User: How can a small binder cover a largely helical surface where nonpolar methionine, alanine and valine side chains lie among charges of both signs? The target is a putative pre-16S rRNA nuclease from Alphaproteobacteria.

Target sequence: MILPDFKAFPRAGRILGIDWGLRRIGVAVSSPDREFVFVRDTICMSRGDVNHAERIAKLAEDEKVVGIIVGLPLYADGRESDTTKMVRAFVADLAMQTDLPICMIEENLTSVVAQENMGRVRVRDLKEKLDSESARVILENAIAIINRA

Starting minibinder, 69 residues: SEKERLEAIKNAVESVAERILTELGLRGAKEKGEEREKYKKMFRTVNITRMKIVAFLDRKIAEAEEAEQ

Modelled complex:
Amino acid sequence: MILPDFKAFPRAGRILGIDWGLRRIGVAVSSPDREFVFVRDTICMSRGDVNHAERIAKLAEDEKVVGIIVGLPLYADGRESDTTKMVRAFVADLAMQTDLPICMIEENLTSVVAQENMGRVRVRDLKEKLDSESARVILENAIAIINRA
Amino acid sequence: SEKERLEAIKNAVESVAERILTELGLRGAKEKGEEREKYKKMFRTVNITRMKIVAFLDRKIAEAEEAEQ
């Protein structure tokens, strides 16, 4: 179920953080008490793969999480990019693959803009580093929001 | 240019496809069982079709770019 905000998001248990990409998906998981966030291996998708949501639903089951957080990239002025639209379609697919609560968290497209503006070599290297850290940051930011009174 | 025209077509295809995919997923997520499976199938069909069209357009854009050099 896609939640409009974090108010109904589970208060305890492991949660999964996702930085969606067409070719690579960054993954982070929390400890059950959400005091620690652990980066998982980046999921690499083959050319032509369209099973992103199925892969993440299976991962969520395997990690025994109670909810899923997905980064929603927006430009600083709030404009949507093509990537934003792809993430929305991914989340809609994921909502058919699992009954776990899903919440999106807005993220600064500075990282995504850097990807779009970089050369082929730089984009590849940056994506590998950004995938790992973006998912961690997404999850940490969501935990902070959930924890605030 | 031919490249710019093809890129505009590609962007239009991507935008329309993503609107359709989002609607199929949101409707499918409200269903259960066999009805949800129908939405999953429709979603996959549209998504695979989009991917094939975009791949064709990418080839044509690359050809147009080469011809313009």
């Amino acid at each position: 179920m896609i939640l409009p905000d974090f108010k109904a998001f589970p208060r305890a248990g492991r949660i999964l953080g996702i930085d969606w990409g067409l070719r690579r998906i960054g993954v982070a998981v929390s400890s059950p008490d959400r005091e620690f966030v652990f980066v998982r291996d980046t999921i690499c998708m083959s050319r032509g793969d369209v099973n992103h949501a199925e892969r993440i639903a299976k991962l969520a089951e395997d990690e025994k999480v109670v909810g899923i957080i997905v980064g929603l990239p927006l430009y600083a002025d709030g404009r949507e990019s093509d990537t934003t639209k792809m993430v929305r379609a991914f989340v809609a697919d994921l909502a058919m693959q699992t009954d776990l609560p899903i919440c999106m968290i807005e993220e600064n497209l500075t990282s995504v803009v850097a990807q779009e503006n970089m050369g082929r070599v730089r984009v590849r290297d940056l994506k590998e580093k950004l995938d790992s850290e973006s998912a961690r940051v997404i999850l940490e930011n969501a935990i902070a929001i959930i924890n605030r009174a | 240019s031919e490249k710019e025209r093809l890129e505009a077509i590609k962007n239009a295809v991507e935008s329309v496809a993503e609107r359709i995919l989002t609607e199929l997923g949101l409707r499918g997520a409200k269903e259960k069982g066999e009805e949800r499976e129908k939405y999953k199938k429709m979603f996959r069909t549209v998504n695979i079709t989009r991917m094939k069209i975009v791949a064709f357009l990418d080839r044509k854009i690359a050809e147009a770019e080469e011809a313009e050099q």

Reply: It has to shield the nonpolar patches while leaving each charge either water or a partner. This design approaches with two helices. All structures and changes in binding here are computed, with none measured. Each trial is compared with the parent sequence, meaning the best design up to that point.

User: Is Tyr39 to Ser with Ile48 to Lys predicted to improve on the start?

Reply: No, it is a large predicted step backward. In the parent, these helix 2 residues only graze the target's Met96 and Val50, respectively. The variant has no reliable bound arrangement. Losing nonpolar cover may be the cause, but neither substitution can be blamed separately.

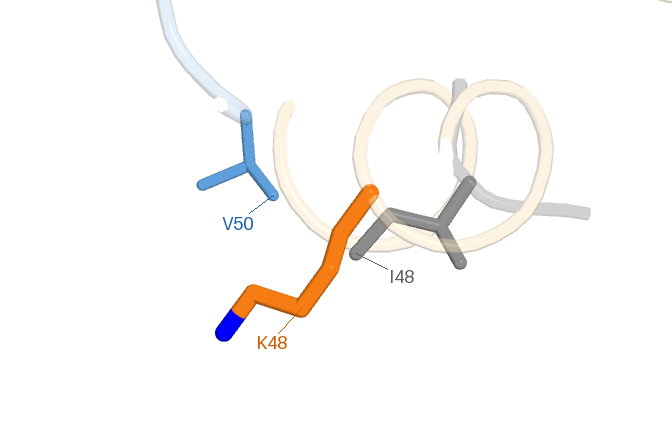
Binder Ile48 to Lys beside target Val50, with the old side chain gray, the new one orange and the target blue. Dashes in these pictures mark polar contacts in a single prediction; some don't hold up in repeat predictions, and the text doesn't count them.

User: What happens to binding with Asn47 to Asp?

Reply: Predicted binding gets much weaker. Asn47, on helix 2, rests against the target's Val50, and with Asp the binder cannot be placed confidently. The two side chains are nearly the same size, which suggests a cost for putting charge beside valine.

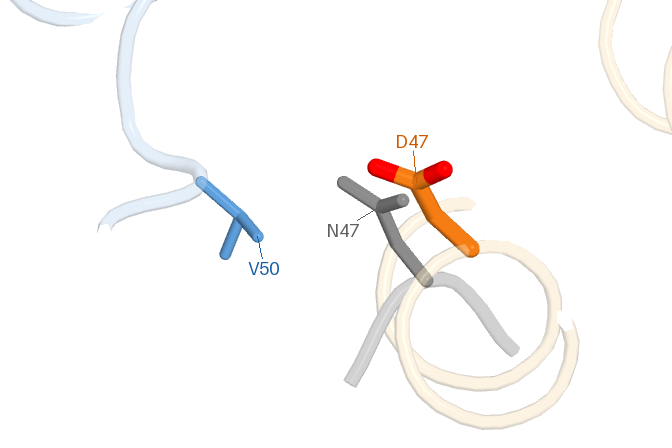
Binder Asn47 to Asp, with target Val50.

User: Claim: the Tyr39 to Phe variant and the parent sequence bind about equally. True or false?

Reply: False; the variant is predicted to bind far worse, with no dependable docking. Phe keeps the ring and loses only the hydroxyl. Tyr39's slight contact with target Met96 does not explain so large a loss.

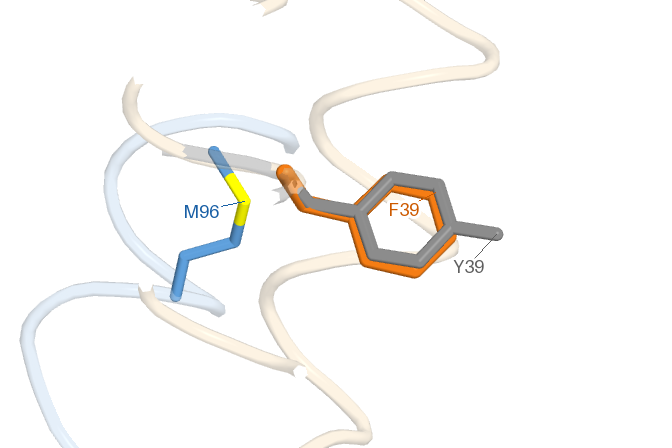
Binder Tyr39 to Phe, overlaid on the parent's pose, with target Met96.

User: Is Arg36 to Lys with Lys40 to Ala expected to be an improvement?

Reply: No, it is predicted to be much worse. On the parent's helix 2, Arg36 lies against target Met96 and forms a salt bridge with Asp99. Binder Lys40 contacts the target's Met96 and Gln97 and hydrogen-bonds to the Met96 backbone. The variant yields no convincing complex, perhaps because the shorter side chains cannot reach those partners, though their separate effects are unknown.

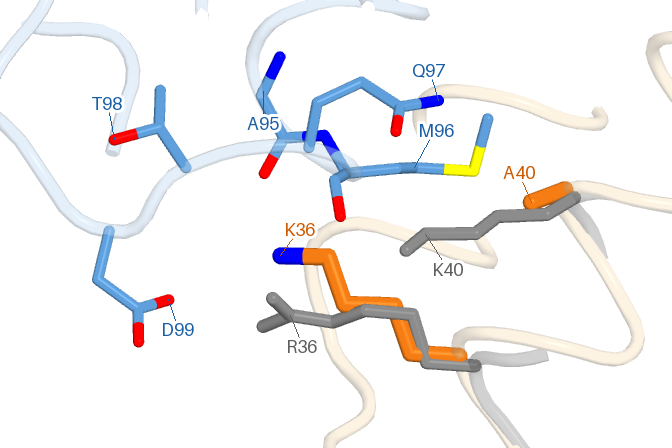
Binder Arg36 to Lys and Lys40 to Ala, overlaid on the parent's pose, with target Met96, Gln97 and Asp99.

User: What does Gly25 to Met do to binding?

Reply: It weakens sharply in the prediction. Gly25, on helix 1, just brushes the target's Ala92 and Met96, and with Met the binder's placement is uncertain. Glycine has no side chain, so a long replacement may crowd this close approach.

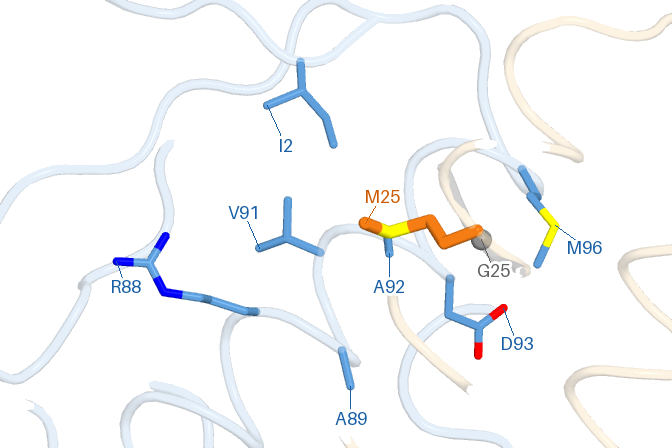
Binder Gly25 to Met, overlaid on the parent's pose, with target residues including Ala92 and Met96.

User: Claim: Gly25 to Lys leaves binding about the same. True or false?

Reply: False; modelled binding is far worse. Again no trustworthy complex emerges. Lys probably meets the same shortage of room by the target's Ala92 and Met96, and adds a charge that is costly to bury.

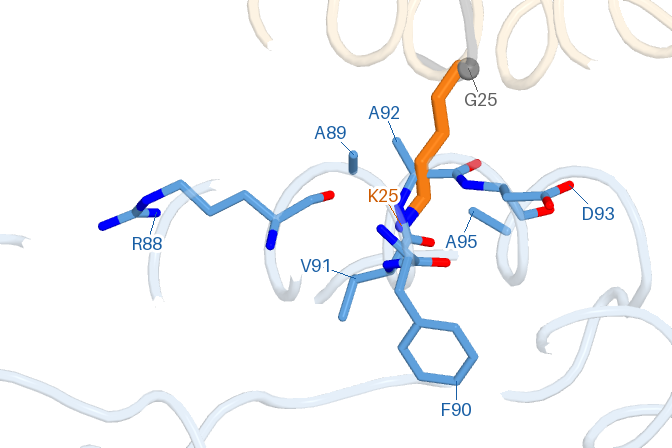
Binder Gly25 to Lys, overlaid on the parent's pose, with target residues including Ala89 and Ala92.

User: Is Asn47 to Met predicted to beat the parent sequence?

Reply: No, it is predicted to fall far behind, without a settled binding position. A nonpolar side chain might seem suited to target Val50, yet Met fares badly, as Asp does. Charge alone cannot explain both; this parent may favor something compact and neutral here.

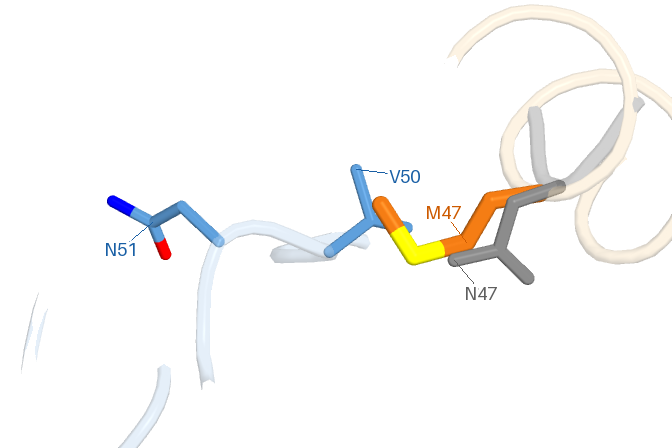
Binder Asn47 to Met, overlaid on the parent's pose, with target Val50 and Asn51.

User: What happens if we go with Lys40 to His?

Reply: Computed binding gets much weaker, and the docking is unreliable. His is shorter, stiffer and mostly uncharged, so it plausibly cannot copy Lys40's reach along the target's Met96 and Gln97 or its hydrogen bond to the backbone.

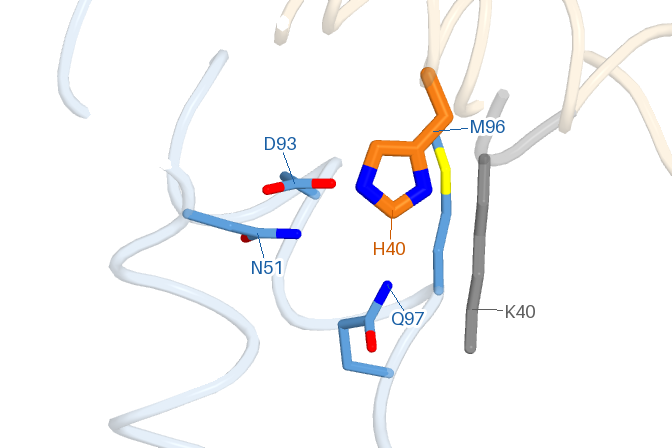
Binder Lys40 to His, with target Asp93, Met96 and Gln97.

User: Claim: Gly25 to Tyr binds about as well as the parent sequence. True or false?

Reply: False; it is predicted to bind far worse, with no credible fit. Nonpolar, charged and aromatic replacements all lose, suggesting that bulk near the target's Ala92 and Met96 is the shared problem.

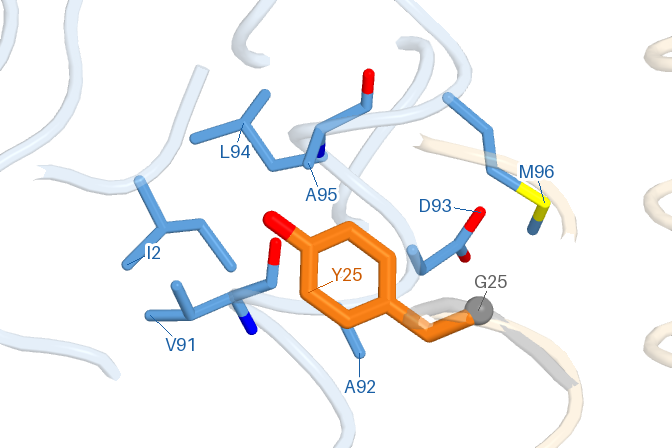
Binder Gly25 to Tyr, overlaid on the parent's pose, with target Ala92, Ala95 and Met96.

User: Is Glu14 to Gln with Arg19 to Asp predicted to be an improvement?

Reply: Yes, a large predicted improvement, and both substitutions enter the parent sequence. Neither original helix 1 residue contacts the target steadily, nor does Gln14. Asp19, however, forms a salt bridge with target Lys85. Binder Ser15 gains a hydrogen bond to that lysine, while binder Met51 loses contact with target Val50. Turning a positive charge negative beside a lysine is the likely benefit, although no variant isolates it.

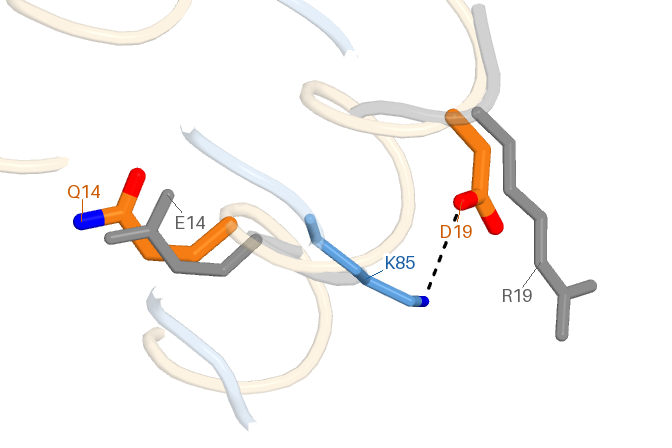
Binder Arg19 to Asp and Glu14 to Gln, with target Lys85.

User: How does binding respond to Leu24 to Ile?

Reply: It is predicted to stay roughly unchanged, so the parent keeps Leu. Either isomer only skims target Met96 from helix 1, which may be why branching matters little. Binder Met51 regains contact with target Val50, without evident benefit.

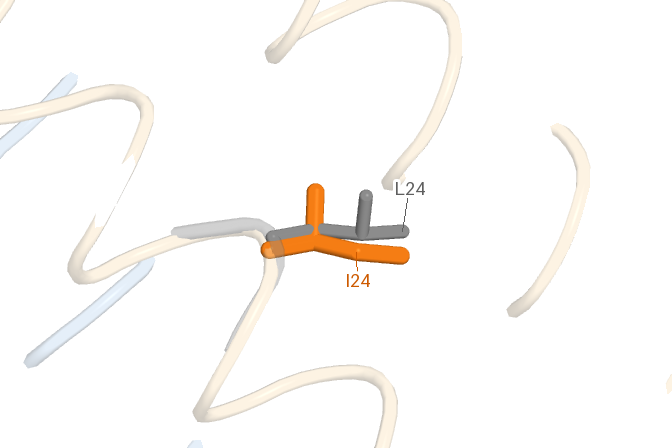
Binder Leu24 to Ile, with no target residue close enough to draw.

User: Claim: the Ala55 to Asp variant and the parent sequence bind about equally. True or false?

Reply: False; the variant is predicted to bind better and becomes the parent. Neither Ala nor Asp at this helix 2 position holds a steady target contact in this trial, so the contacts leave the gain unexplained. Longer-range charge attraction is one possibility.

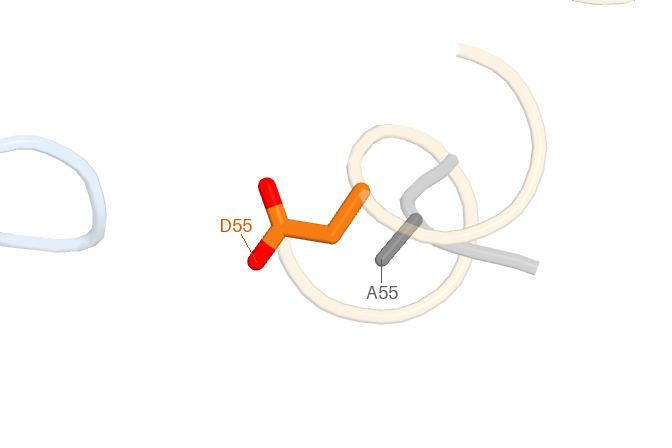
Binder Ala55 to Asp, with no target residue near enough to show.

User: Is Ala29 to Gln with Asn47 to Asp expected to improve on that parent?

Reply: No, it is a predicted step backward, and neither is kept. Ala29, on helix 1, sits against target Ala95, and Gln reaches Met96 as well. Asp47 retains Asn's contact with target Val50, and binder Arg44 gains a salt bridge to target Glu54. More contacts need not mean a better design. Asp47's earlier result makes it a suspect, but Gln29 may contribute.

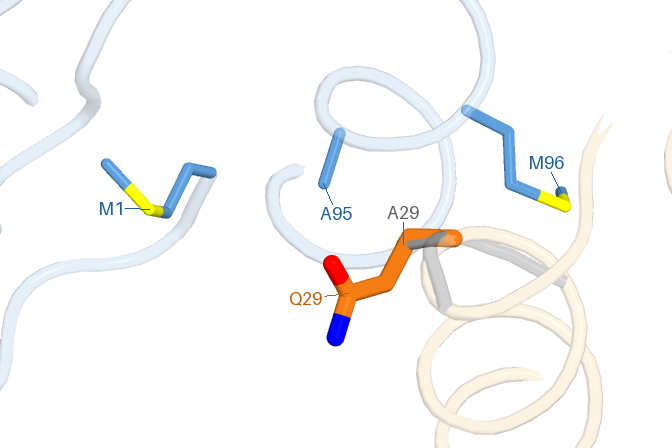
Binder Ala29 to Gln, with target Met1, Ala95 and Met96.

User: What happens with Lys40 to Val plus Phe43 to Leu?

Reply: Predicted binding gets much weaker. In the parent, Lys40 and Phe43 both cover target Met96 from helix 2, with the ring also against target Asp93. The variant cannot be docked with confidence. Val cannot make Lys's side-chain hydrogen bond and Leu offers less surface than Phe, so either or both may matter.

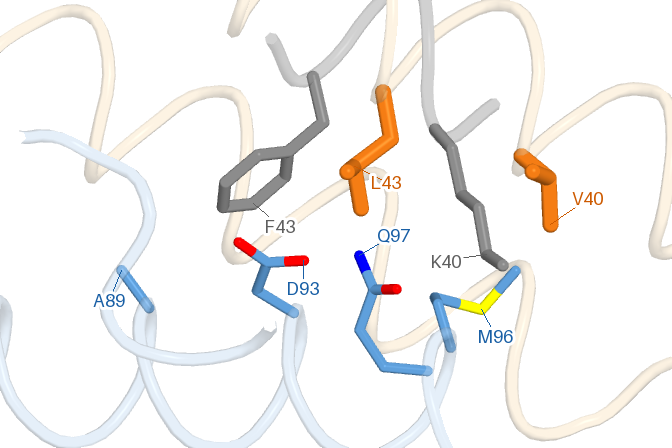
Binder Phe43 to Leu and Lys40 to Val, with target Asp93, Met96 and Gln97.

User: Claim: Glu18 to Phe makes little difference to binding. True or false?

Reply: False; predicted binding is better, and Phe18 joins the parent sequence. Both side chains lie against the target's Lys85 and Met86 from helix 1. A ring probably suits methionine and lysine's hydrocarbon stem better than a carboxylate does. Binder Ser15 now touches Lys85 without hydrogen-bonding to it.

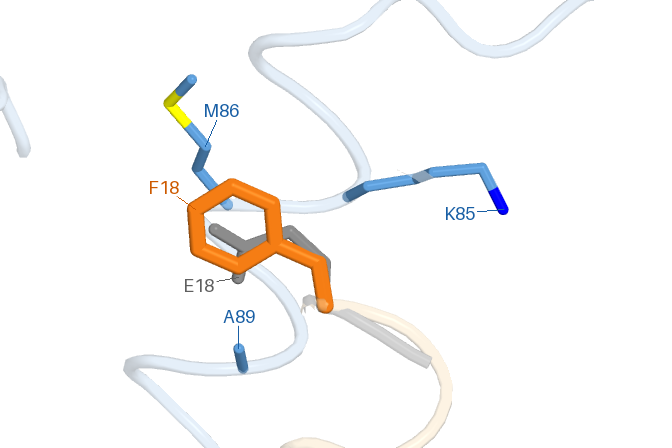
Binder Glu18 to Phe, with target Lys85, Met86 and Ala89.

User: Is Ala29 to Arg predicted to be a step forward?

Reply: No, predicted binding is worse, so Ala stays. Arg keeps the contact with target Ala95 and adds target Ile2. As may be true of Gln, a long polar side chain seems poorly matched to these nonpolar neighbors.

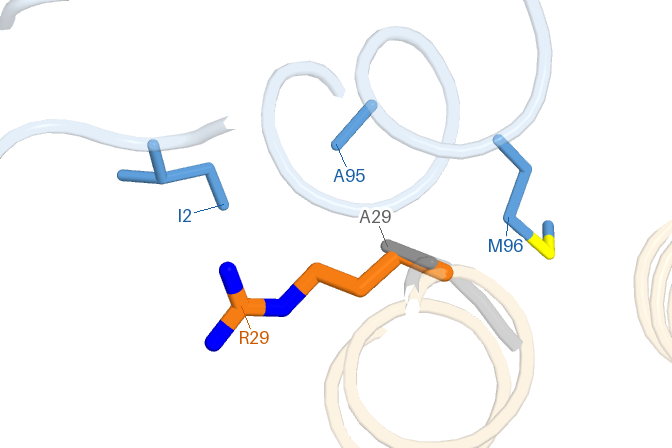
Binder Ala29 to Arg, with target Ile2, Ala95 and Met96.

User: What happens to binding with Phe18 to Tyr?

Reply: Very little is predicted to change, and the parent keeps Phe. Both rings rest on the target's Lys85 and Met86, so the hydroxyl appears to add nothing useful.

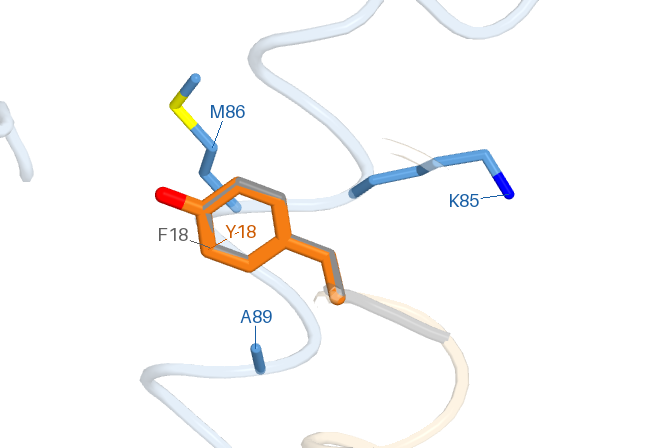
Binder Phe18 to Tyr, with target Lys85, Met86 and Ala89.

User: Which design ranks best, and what does this target want from a binder?

Reply: The best carries Glu14 to Gln, Glu18 to Phe, Arg19 to Asp and Ala55 to Asp. It is predicted to bind far better than the start, with a confidently modelled interface.

Its sequence: SEKERLEAIKNAVQSVAFDILTELGLRGAKEKGEEREKYKKMFRTVNITRMKIVDFLDRKIAEAEEAEQ

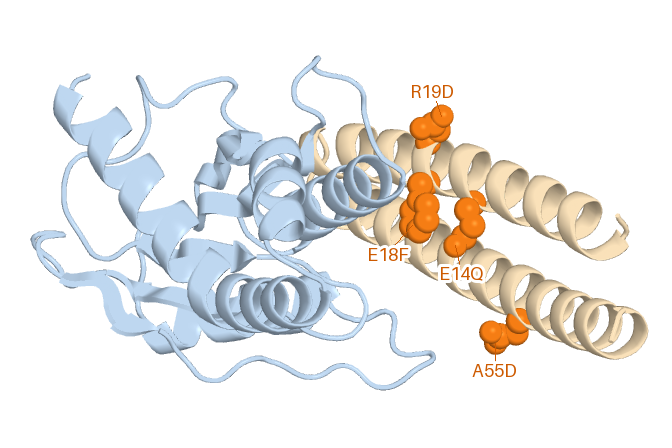
The whole final complex, with the target pale blue, the binder pale orange and side chains that differ from the start as orange spheres.

On helix 1, the predictions favor an aromatic ring at 18 against the target's Lys85 and Met86, and probably an acid at 19 to pair with that lysine, which binder Ser15 also touches. Binder Thr22 meets target Arg88 and hydrogen-bonds to the Ala89 backbone, while binder Leu26 and a small Ala29 cover target Ala92 and Ala95.

On helix 2, they favor keeping the long, basic Arg36 and Lys40 and the aromatic Phe43 around target Met96, with Arg36 paired to target Asp99, although only Lys40 is varied alone. Binder Asn47, Ile48 and Met51 give target Val50 uncharged neighbors. In the final model, binder Asp55 forms a salt bridge with target Arg47, a possible reason that an acid suits that position.

The predictions argue against bulk at binder position 25, long polar side chains at 29, losing Tyr39's hydroxyl, shortening Lys40, and Asp or Met at 47.